# An antibody Fv against an ABM domain-containing protein

The starting design was an antibody Fv lying across a largely helical face of its target, an ABM domain-containing protein from Actinomycetota.

Target sequence: MAPARGLANAAWPWCNDLSACPPWARPKEGLRPMSQTVQVVFPCKEGQGAGLVAGLKSALVETRAFEGCESVEVYTDADAPDRVVLWEKFAKRANHEAYMAWRIETGLPEMLAPILTGDLQITYLTNHPDI

Starting design: VH: EVQLVESGGGVVQPGGSLRLSCAVSGFTSSLYTLHWVRQAPGKGLDWVSLIYSVGDVTYYADSVKGRFTISRDSSKNSLYLQMNSLRTEDTALYYCAKVILSLSVSDPGLDVIWGQGTMVTVSS VL: DIQMTQSPSSLSASVGDRVTITCRASQSIGNSLNWYQQKPGKAPKLLIYVASNLASGVPSRFSGSGSGTDFTLTISSLQPEDFATYYCQQRSIYTSTFGPGTKVDIK

Co-folded model of the target and the binder:
Amino acid sequence: MAPARGLANAAWPWCNDLSACPPWARPKEGLRPMSQTVQVVFPCKEGQGAGLVAGLKSALVETRAFEGCESVEVYTDADAPDRVVLWEKFAKRANHEAYMAWRIETGLPEMLAPILTGDLQITYLTNHPDI
Amino acid sequence: EVQLVESGGGVVQPGGSLRLSCAVSGFTSSLYTLHWVRQAPGKGLDWVSLIYSVGDVTYYADSVKGRFTISRDSSKNSLYLQMNSLRTEDTALYYCAKVILSLSVSDPGLDVIWGQGTMVTVSS
Amino acid sequence: DIQMTQSPSSLSASVGDRVTITCRASQSIGNSLNWYQQKPGKAPKLLIYVASNLASGVPSRFSGSGSGTDFTLTISSLQPEDFATYYCQQRSIYTSTFGPGTKVDIK
């Protein structure tokens, strides 16, 4: 369960664990830079979702190491298991755009073409922290 | 139609500074990268720097790191290269290039649009 | 930075010849390797991206192969318009590096 602490320190405020931060070093609630939440949906062909999820284990190593990536969580739609959903957080939208540009430039659409029924669905979400 | 036009080249002495510009006109896409690539007379291509999409993520070749700064102004559709502490080995034709990206799985592709270059000469 | 080498540095060939150019990376780059053609006085032109994908409008006589550290550009039947300098380019998650180029001349 140990996170990649060295990498998180390189990309973020120097306090990775708020419980370990002295009070004067903690970011104030509501003054924190808001992370960019990104939903990414892979509309897989019938029977391809499980294989994609398995392949993501190795692919997400580079994703989680990419500059600005804070977290990536993997889900499948419980009613449509070939619909694979990533819930991602990046420091800024620009970081995710750089990440996606790199993935596209290095062959992601070509690799996904035999797997997906349609294009990757990327949604950049606006935070509503006061709700 | 996408066009890139470089400017700001010239002759400068070692230790001097120049700022290159690249005007990007025509079609805009949601995902792309912008690059500076240089080529010394009679020599090969030498990658200099890149900037992703909205200007926050940048990377540099080791040979220029700390001396050159890539930036863009999205309101002016312009890419810049601030070159400081210039050396004779920085003499080159400087191209800007736009890598146009497609996430389409039915018609995947990658295209690179280049400018014509602007000449930088560093000599005493 | 990842270093790229190309072999040969130059070659002479006749129209109709099969031409093979190789490119080697100093460390594994997966398949993140592009090939460019450049004619004198012109900007480079993308031929192959991601090791083996033909760019739009590029003739099918061009092909690319390889992965990891070793990559090959092949011209199956050289045409008069193919006399040019060819560059490989690696695209890592942070940087890019061009190979030194291979000049293809008329024999």

All structures and binding effects here were computed, not measured. Residues are numbered sequentially along each chain, not by an antibody scheme.

Heavy-chain CDR-H2 rested on target A94, A98 and A101, while CDR-H3 spread hydrophobic side chains over the surface from target M100 to L120. The light chain covered target F66, W102 and T106 and made polar contacts with target E105 and E110.

## The light-chain loops

The first design changed light-chain S92, which only grazed target W102, to glutamate. The S92E variant's predicted engagement with the target remained steady, and the change was not kept. The new residue hydrogen-bonded to target W102 through its backbone, suggesting that the acidic side chain itself added little.

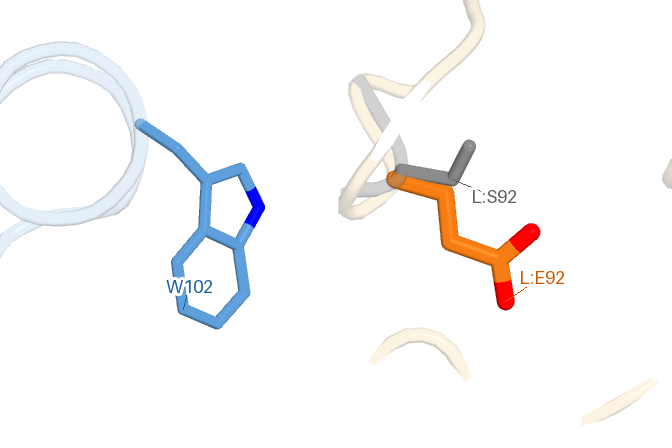
Light-chain S92E beside target W102, with the old side chain gray, the new one orange and the target's residues blue. Here and below, any dashes link polar atoms that lie close in one sampled model; the discussion ignores those that don't recur across predictions.

Light-chain V50, in CDR-L2, sat against target T106 and G107. With V50Q in place, predicted binding was weaker than for the best design so far, still the starting one. The variant could not be placed reliably on the target, so no contacts explain the result. A longer, polar side chain may fit poorly where compact valine lay.

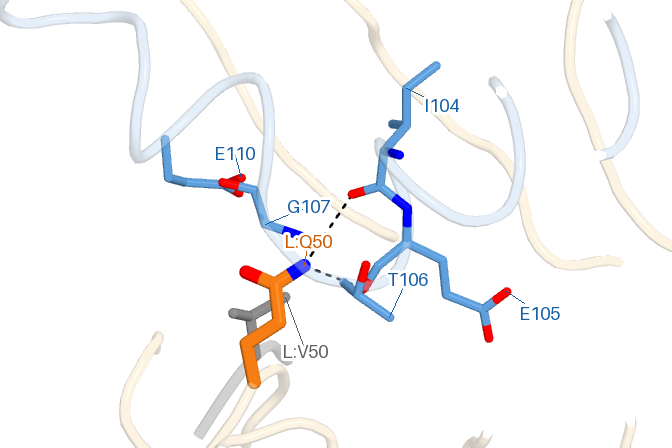
Light-chain V50Q with target I104, E105, T106, G107 and E110.

## The heavy-chain loops

Heavy-chain L103 nestled against target M100, I104 and L120. In short, L103R was predicted to make binding worse. Arginine found no lasting partner, and although CDR-H3 gained hydrogen bonds to target D119 and E110, heavy-chain Y59 lost its bond to target E67. The hydrophobic patch probably could not accommodate a charge.

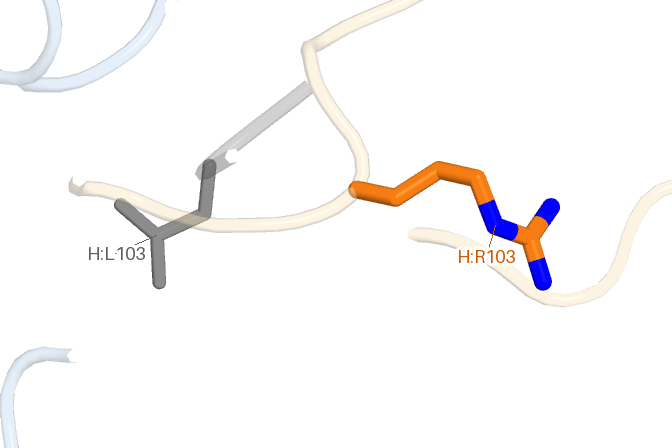
Heavy-chain L103R, with the old binder laid onto the new pose.

Heavy-chain P108, which leaned on target P109 and E110, was changed to arginine. For the P108R variant, the modelled interface bound no differently, and proline stayed. Arginine kept both contacts and reached target A113, but the heavy chain lost contacts with target A94 and G118, perhaps cancelling the gain.

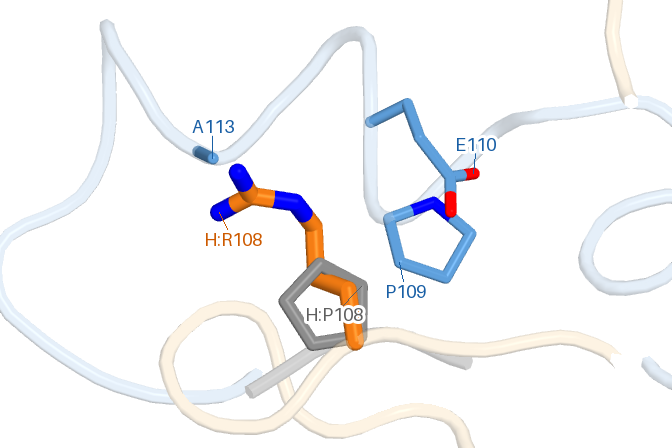
Heavy-chain P108R with target P109, E110 and A113.

Heavy-chain V54, in CDR-H2, touched target A94. With V54S in the binder, the computed verdict was improved binding, and this became the best design so far. Serine touched the same alanine, so the contacts do not explain the gain. A small polar group may simply suit this edge of the interface.

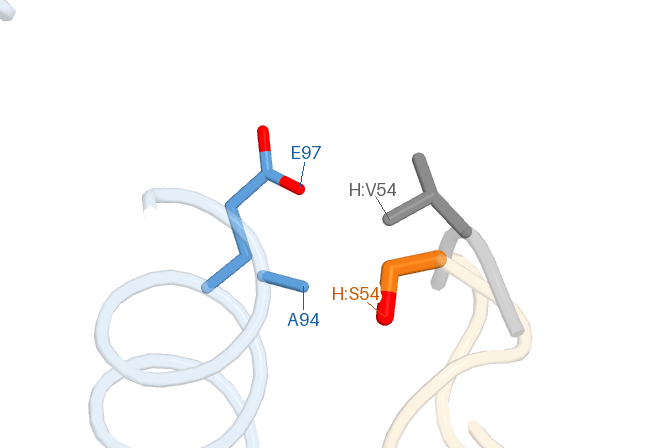
Heavy-chain V54S with target A94 and E97.

## The light chain at the target's glutamates and aromatic rings

Light-chain Y49, a framework residue, hydrogen-bonded to target E110. The predicted effect of Y49K was weaker binding. Despite its complementary charge, lysine hardly met the glutamate, and heavy-chain V105 lost contact with target L112. A flexible side chain may be a poor substitute for a hydroxyl held in place by a ring.

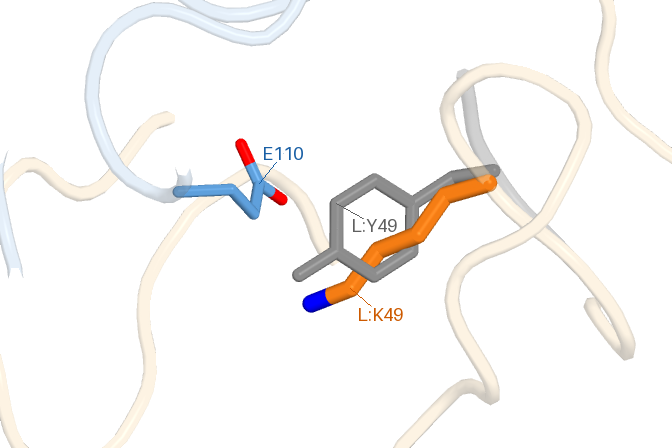
Light-chain Y49K with target E110, the old binder laid onto the new pose.

Light-chain R91 formed a salt bridge with target E105 and lay against both it and T106. The R91H variant's predicted engagement with the target faded. Histidine only brushed target E105, and heavy-chain L103 came away from target L120. Shorter and mostly uncharged, histidine was presumably unable to replace the ion pair.

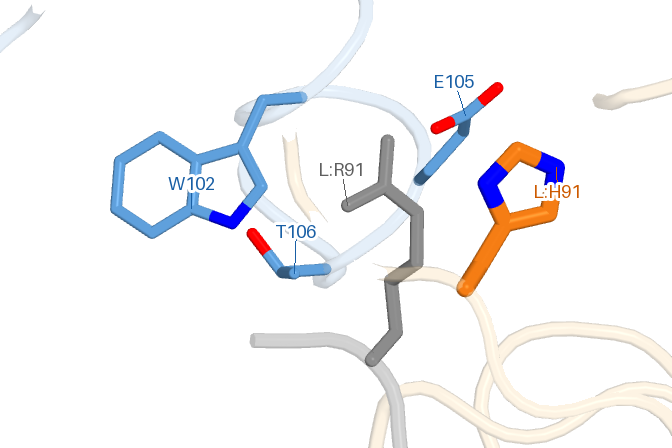
Light-chain R91H with target W102, E105 and T106.

Light-chain I93 rested on the rings of target F66 and W102. With I93M in place, predicted binding was stronger than for the best design so far, and the change joined heavy-chain V54S. Methionine kept both contacts and reached target E62. Nearby, light-chain Y94 now touched target F66 and hydrogen-bonded to the backbone of target E67, while light-chain R91 met target W102. The longer, unbranched side chain may have let CDR-L3 settle more closely.

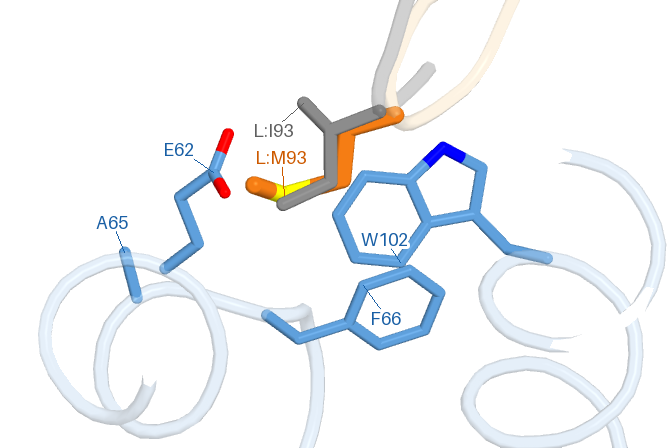
Light-chain I93M with target E62, A65, F66 and W102.

The next design put tryptophan at light-chain Y49, the hydrogen-bond partner of target E110. The short version for Y49W: worse predicted binding. Tryptophan lay against the glutamate without bonding to it, suggesting that aromatic bulk could not stand in for the hydroxyl.

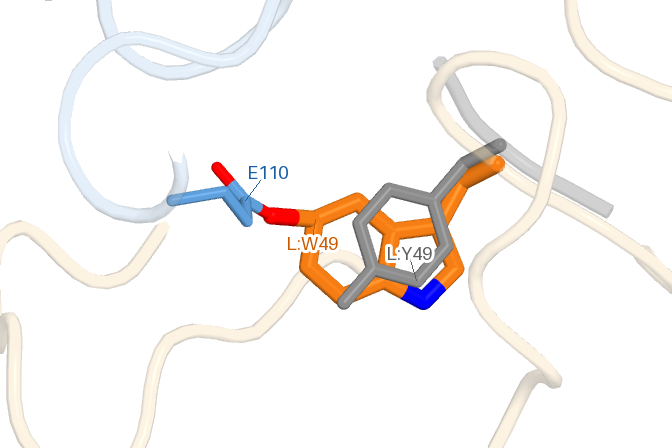
Light-chain Y49W with target E110.

Light-chain R91, now touching target W102 and T106 as well as pairing with target E105, was changed to methionine. For the R91M variant, the modelled interface bound far worse. Methionine only skimmed target E105 and T106, and a new hydrogen bond from heavy-chain T33 to that glutamate did not compensate. As with histidine, the lost salt bridge was the probable cause, and methionine offered no hydrogen-bond donor either.

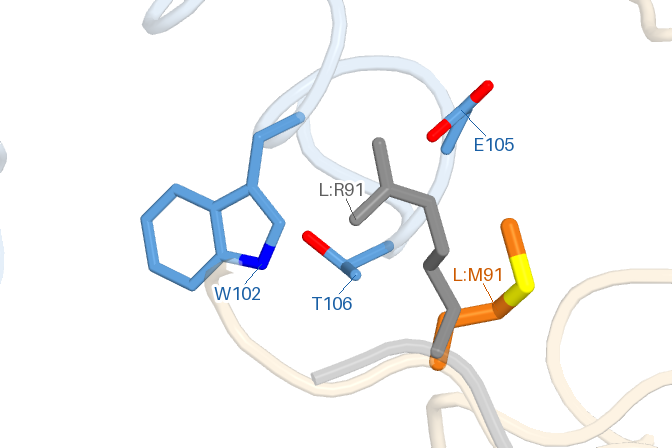
Light-chain R91M with target W102, E105 and T106.

## The heavy chain along the target's helix and loop

Heavy-chain Y52 covered target A98 and A101. The computed binding verdict for Y52N was steady, and tyrosine stayed. Asparagine instead hydrogen-bonded to the backbone of target A94, which heavy-chain S54 no longer touched. The polar bond may have roughly repaid the lost packing.

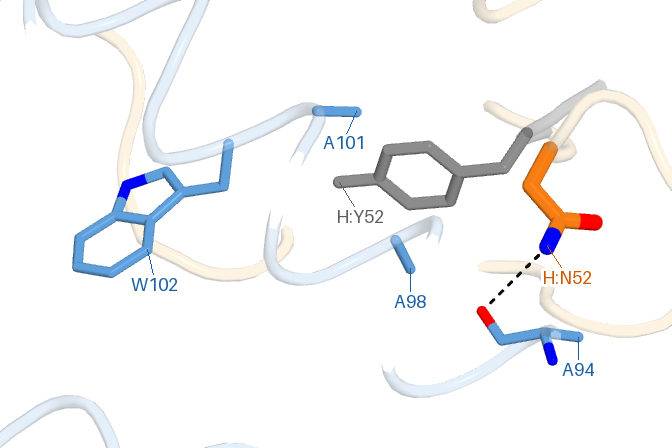
Heavy-chain Y52N with target A94, A98, A101 and W102.

Heavy-chain S106 made only glancing contact with target D119. S106A was expected to leave binding neither stronger nor weaker, and was not kept. Alanine's contact was just as faint, so the serine hydroxyl probably contributed little.

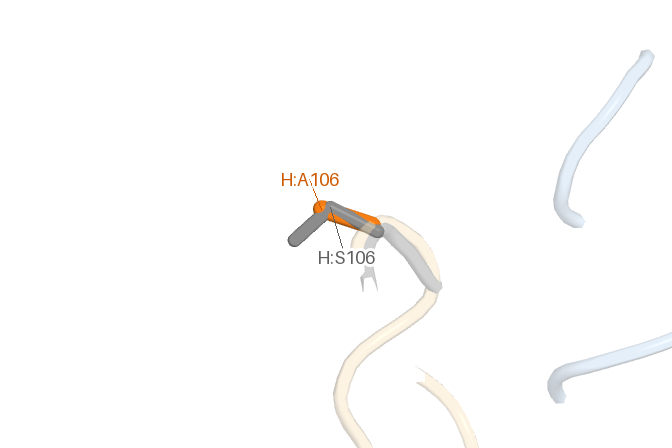
Close-up of heavy-chain S106A.

## The light-chain framework, CDR-L3 and CDR-H1

Light-chain Y49, still bonded to target E110, was changed to methionine. The Y49M variant's modelled engagement with the target weakened. Methionine scarcely reached the glutamate. Lysine, tryptophan and methionine had all lost the hydrogen bond, which points to that bond as tyrosine's main contribution.

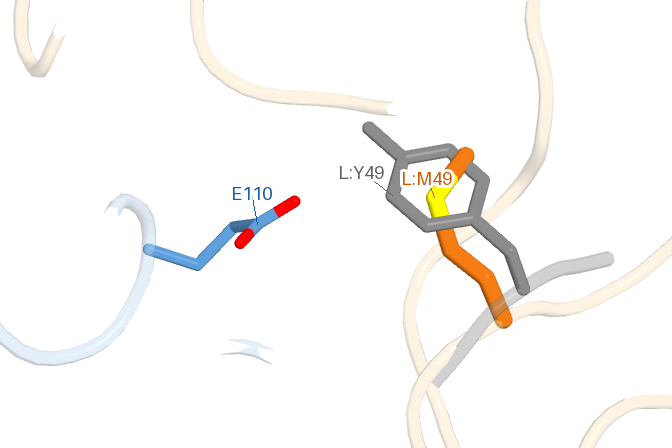
Light-chain Y49M with target E110.

Light-chain S92 by now hydrogen-bonded to target W102 through its backbone. With S92G in place, predicted binding was stronger than for the best design so far, and the change was carried forward. Glycine kept the bond while light-chain R91 lost contact with target W102, so the contacts do not account for the gain. Glycine may allow a backbone shape less accessible to serine or glutamate.

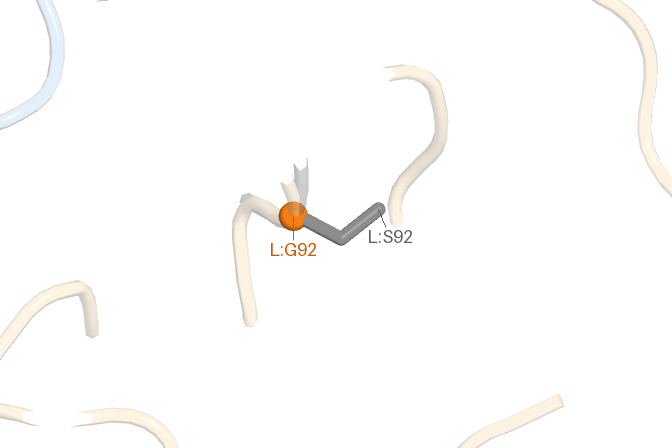
Close-up of light-chain S92G.

Heavy-chain S30, in CDR-H1, had no persistent contact with the target. In brief, S30D made no real difference to predicted binding, and serine stayed. Aspartate also found no partner, so its charge was probably too remote to matter.

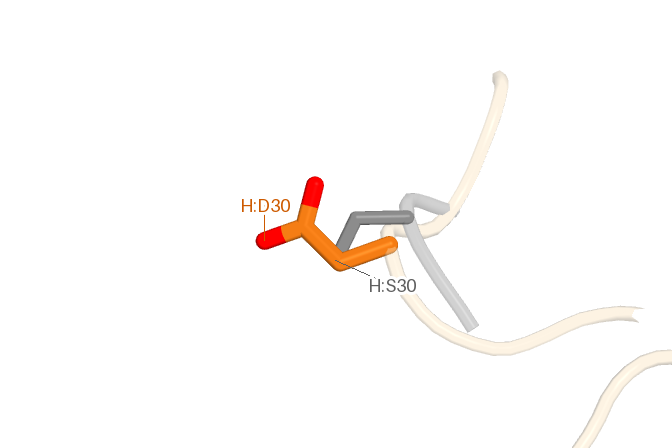
Close-up of heavy-chain S30D.

## The whole interface

The best design overall combined heavy-chain V54S with light-chain S92G and I93M. It was predicted to bind far better than the start, with a confidently modelled interface.

Final design: VH: EVQLVESGGGVVQPGGSLRLSCAVSGFTSSLYTLHWVRQAPGKGLDWVSLIYSSGDVTYYADSVKGRFTISRDSSKNSLYLQMNSLRTEDTALYYCAKVILSLSVSDPGLDVIWGQGTMVTVSS VL: DIQMTQSPSSLSASVGDRVTITCRASQSIGNSLNWYQQKPGKAPKLLIYVASNLASGVPSRFSGSGSGTDFTLTISSLQPEDFATYYCQQRGMYTSTFGPGTKVDIK

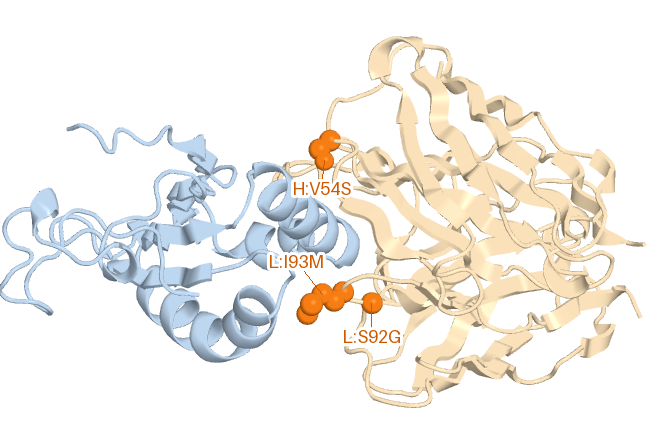
The final complex, with the target pale blue, the binder pale orange and the side chains that differ from the start as orange spheres.

The predictions favored specific partners for the target's glutamates: arginine at light-chain 91 for target E105, and tyrosine at light-chain 49 for target E110. Every replacement tried at these positions weakened predicted binding, R91M severely.

Around these anchors, they favored hydrophobic side chains: leucine at heavy-chain 103 against target I104 and L120, valine at light-chain 50 against target T106 and G107, and methionine at light-chain 93 over target F66 and W102. Small residues did best at heavy-chain 54 (serine) and light-chain 92 (glycine), for less certain reasons. Heavy-chain 30, 52, 106 and 108 each tolerated the change tried, without benefit.

By these predictions, a binder should avoid giving up the salt bridge to target E105 or the hydrogen bond to target E110, and avoid long polar or charged side chains at light-chain 50 and heavy-chain 103.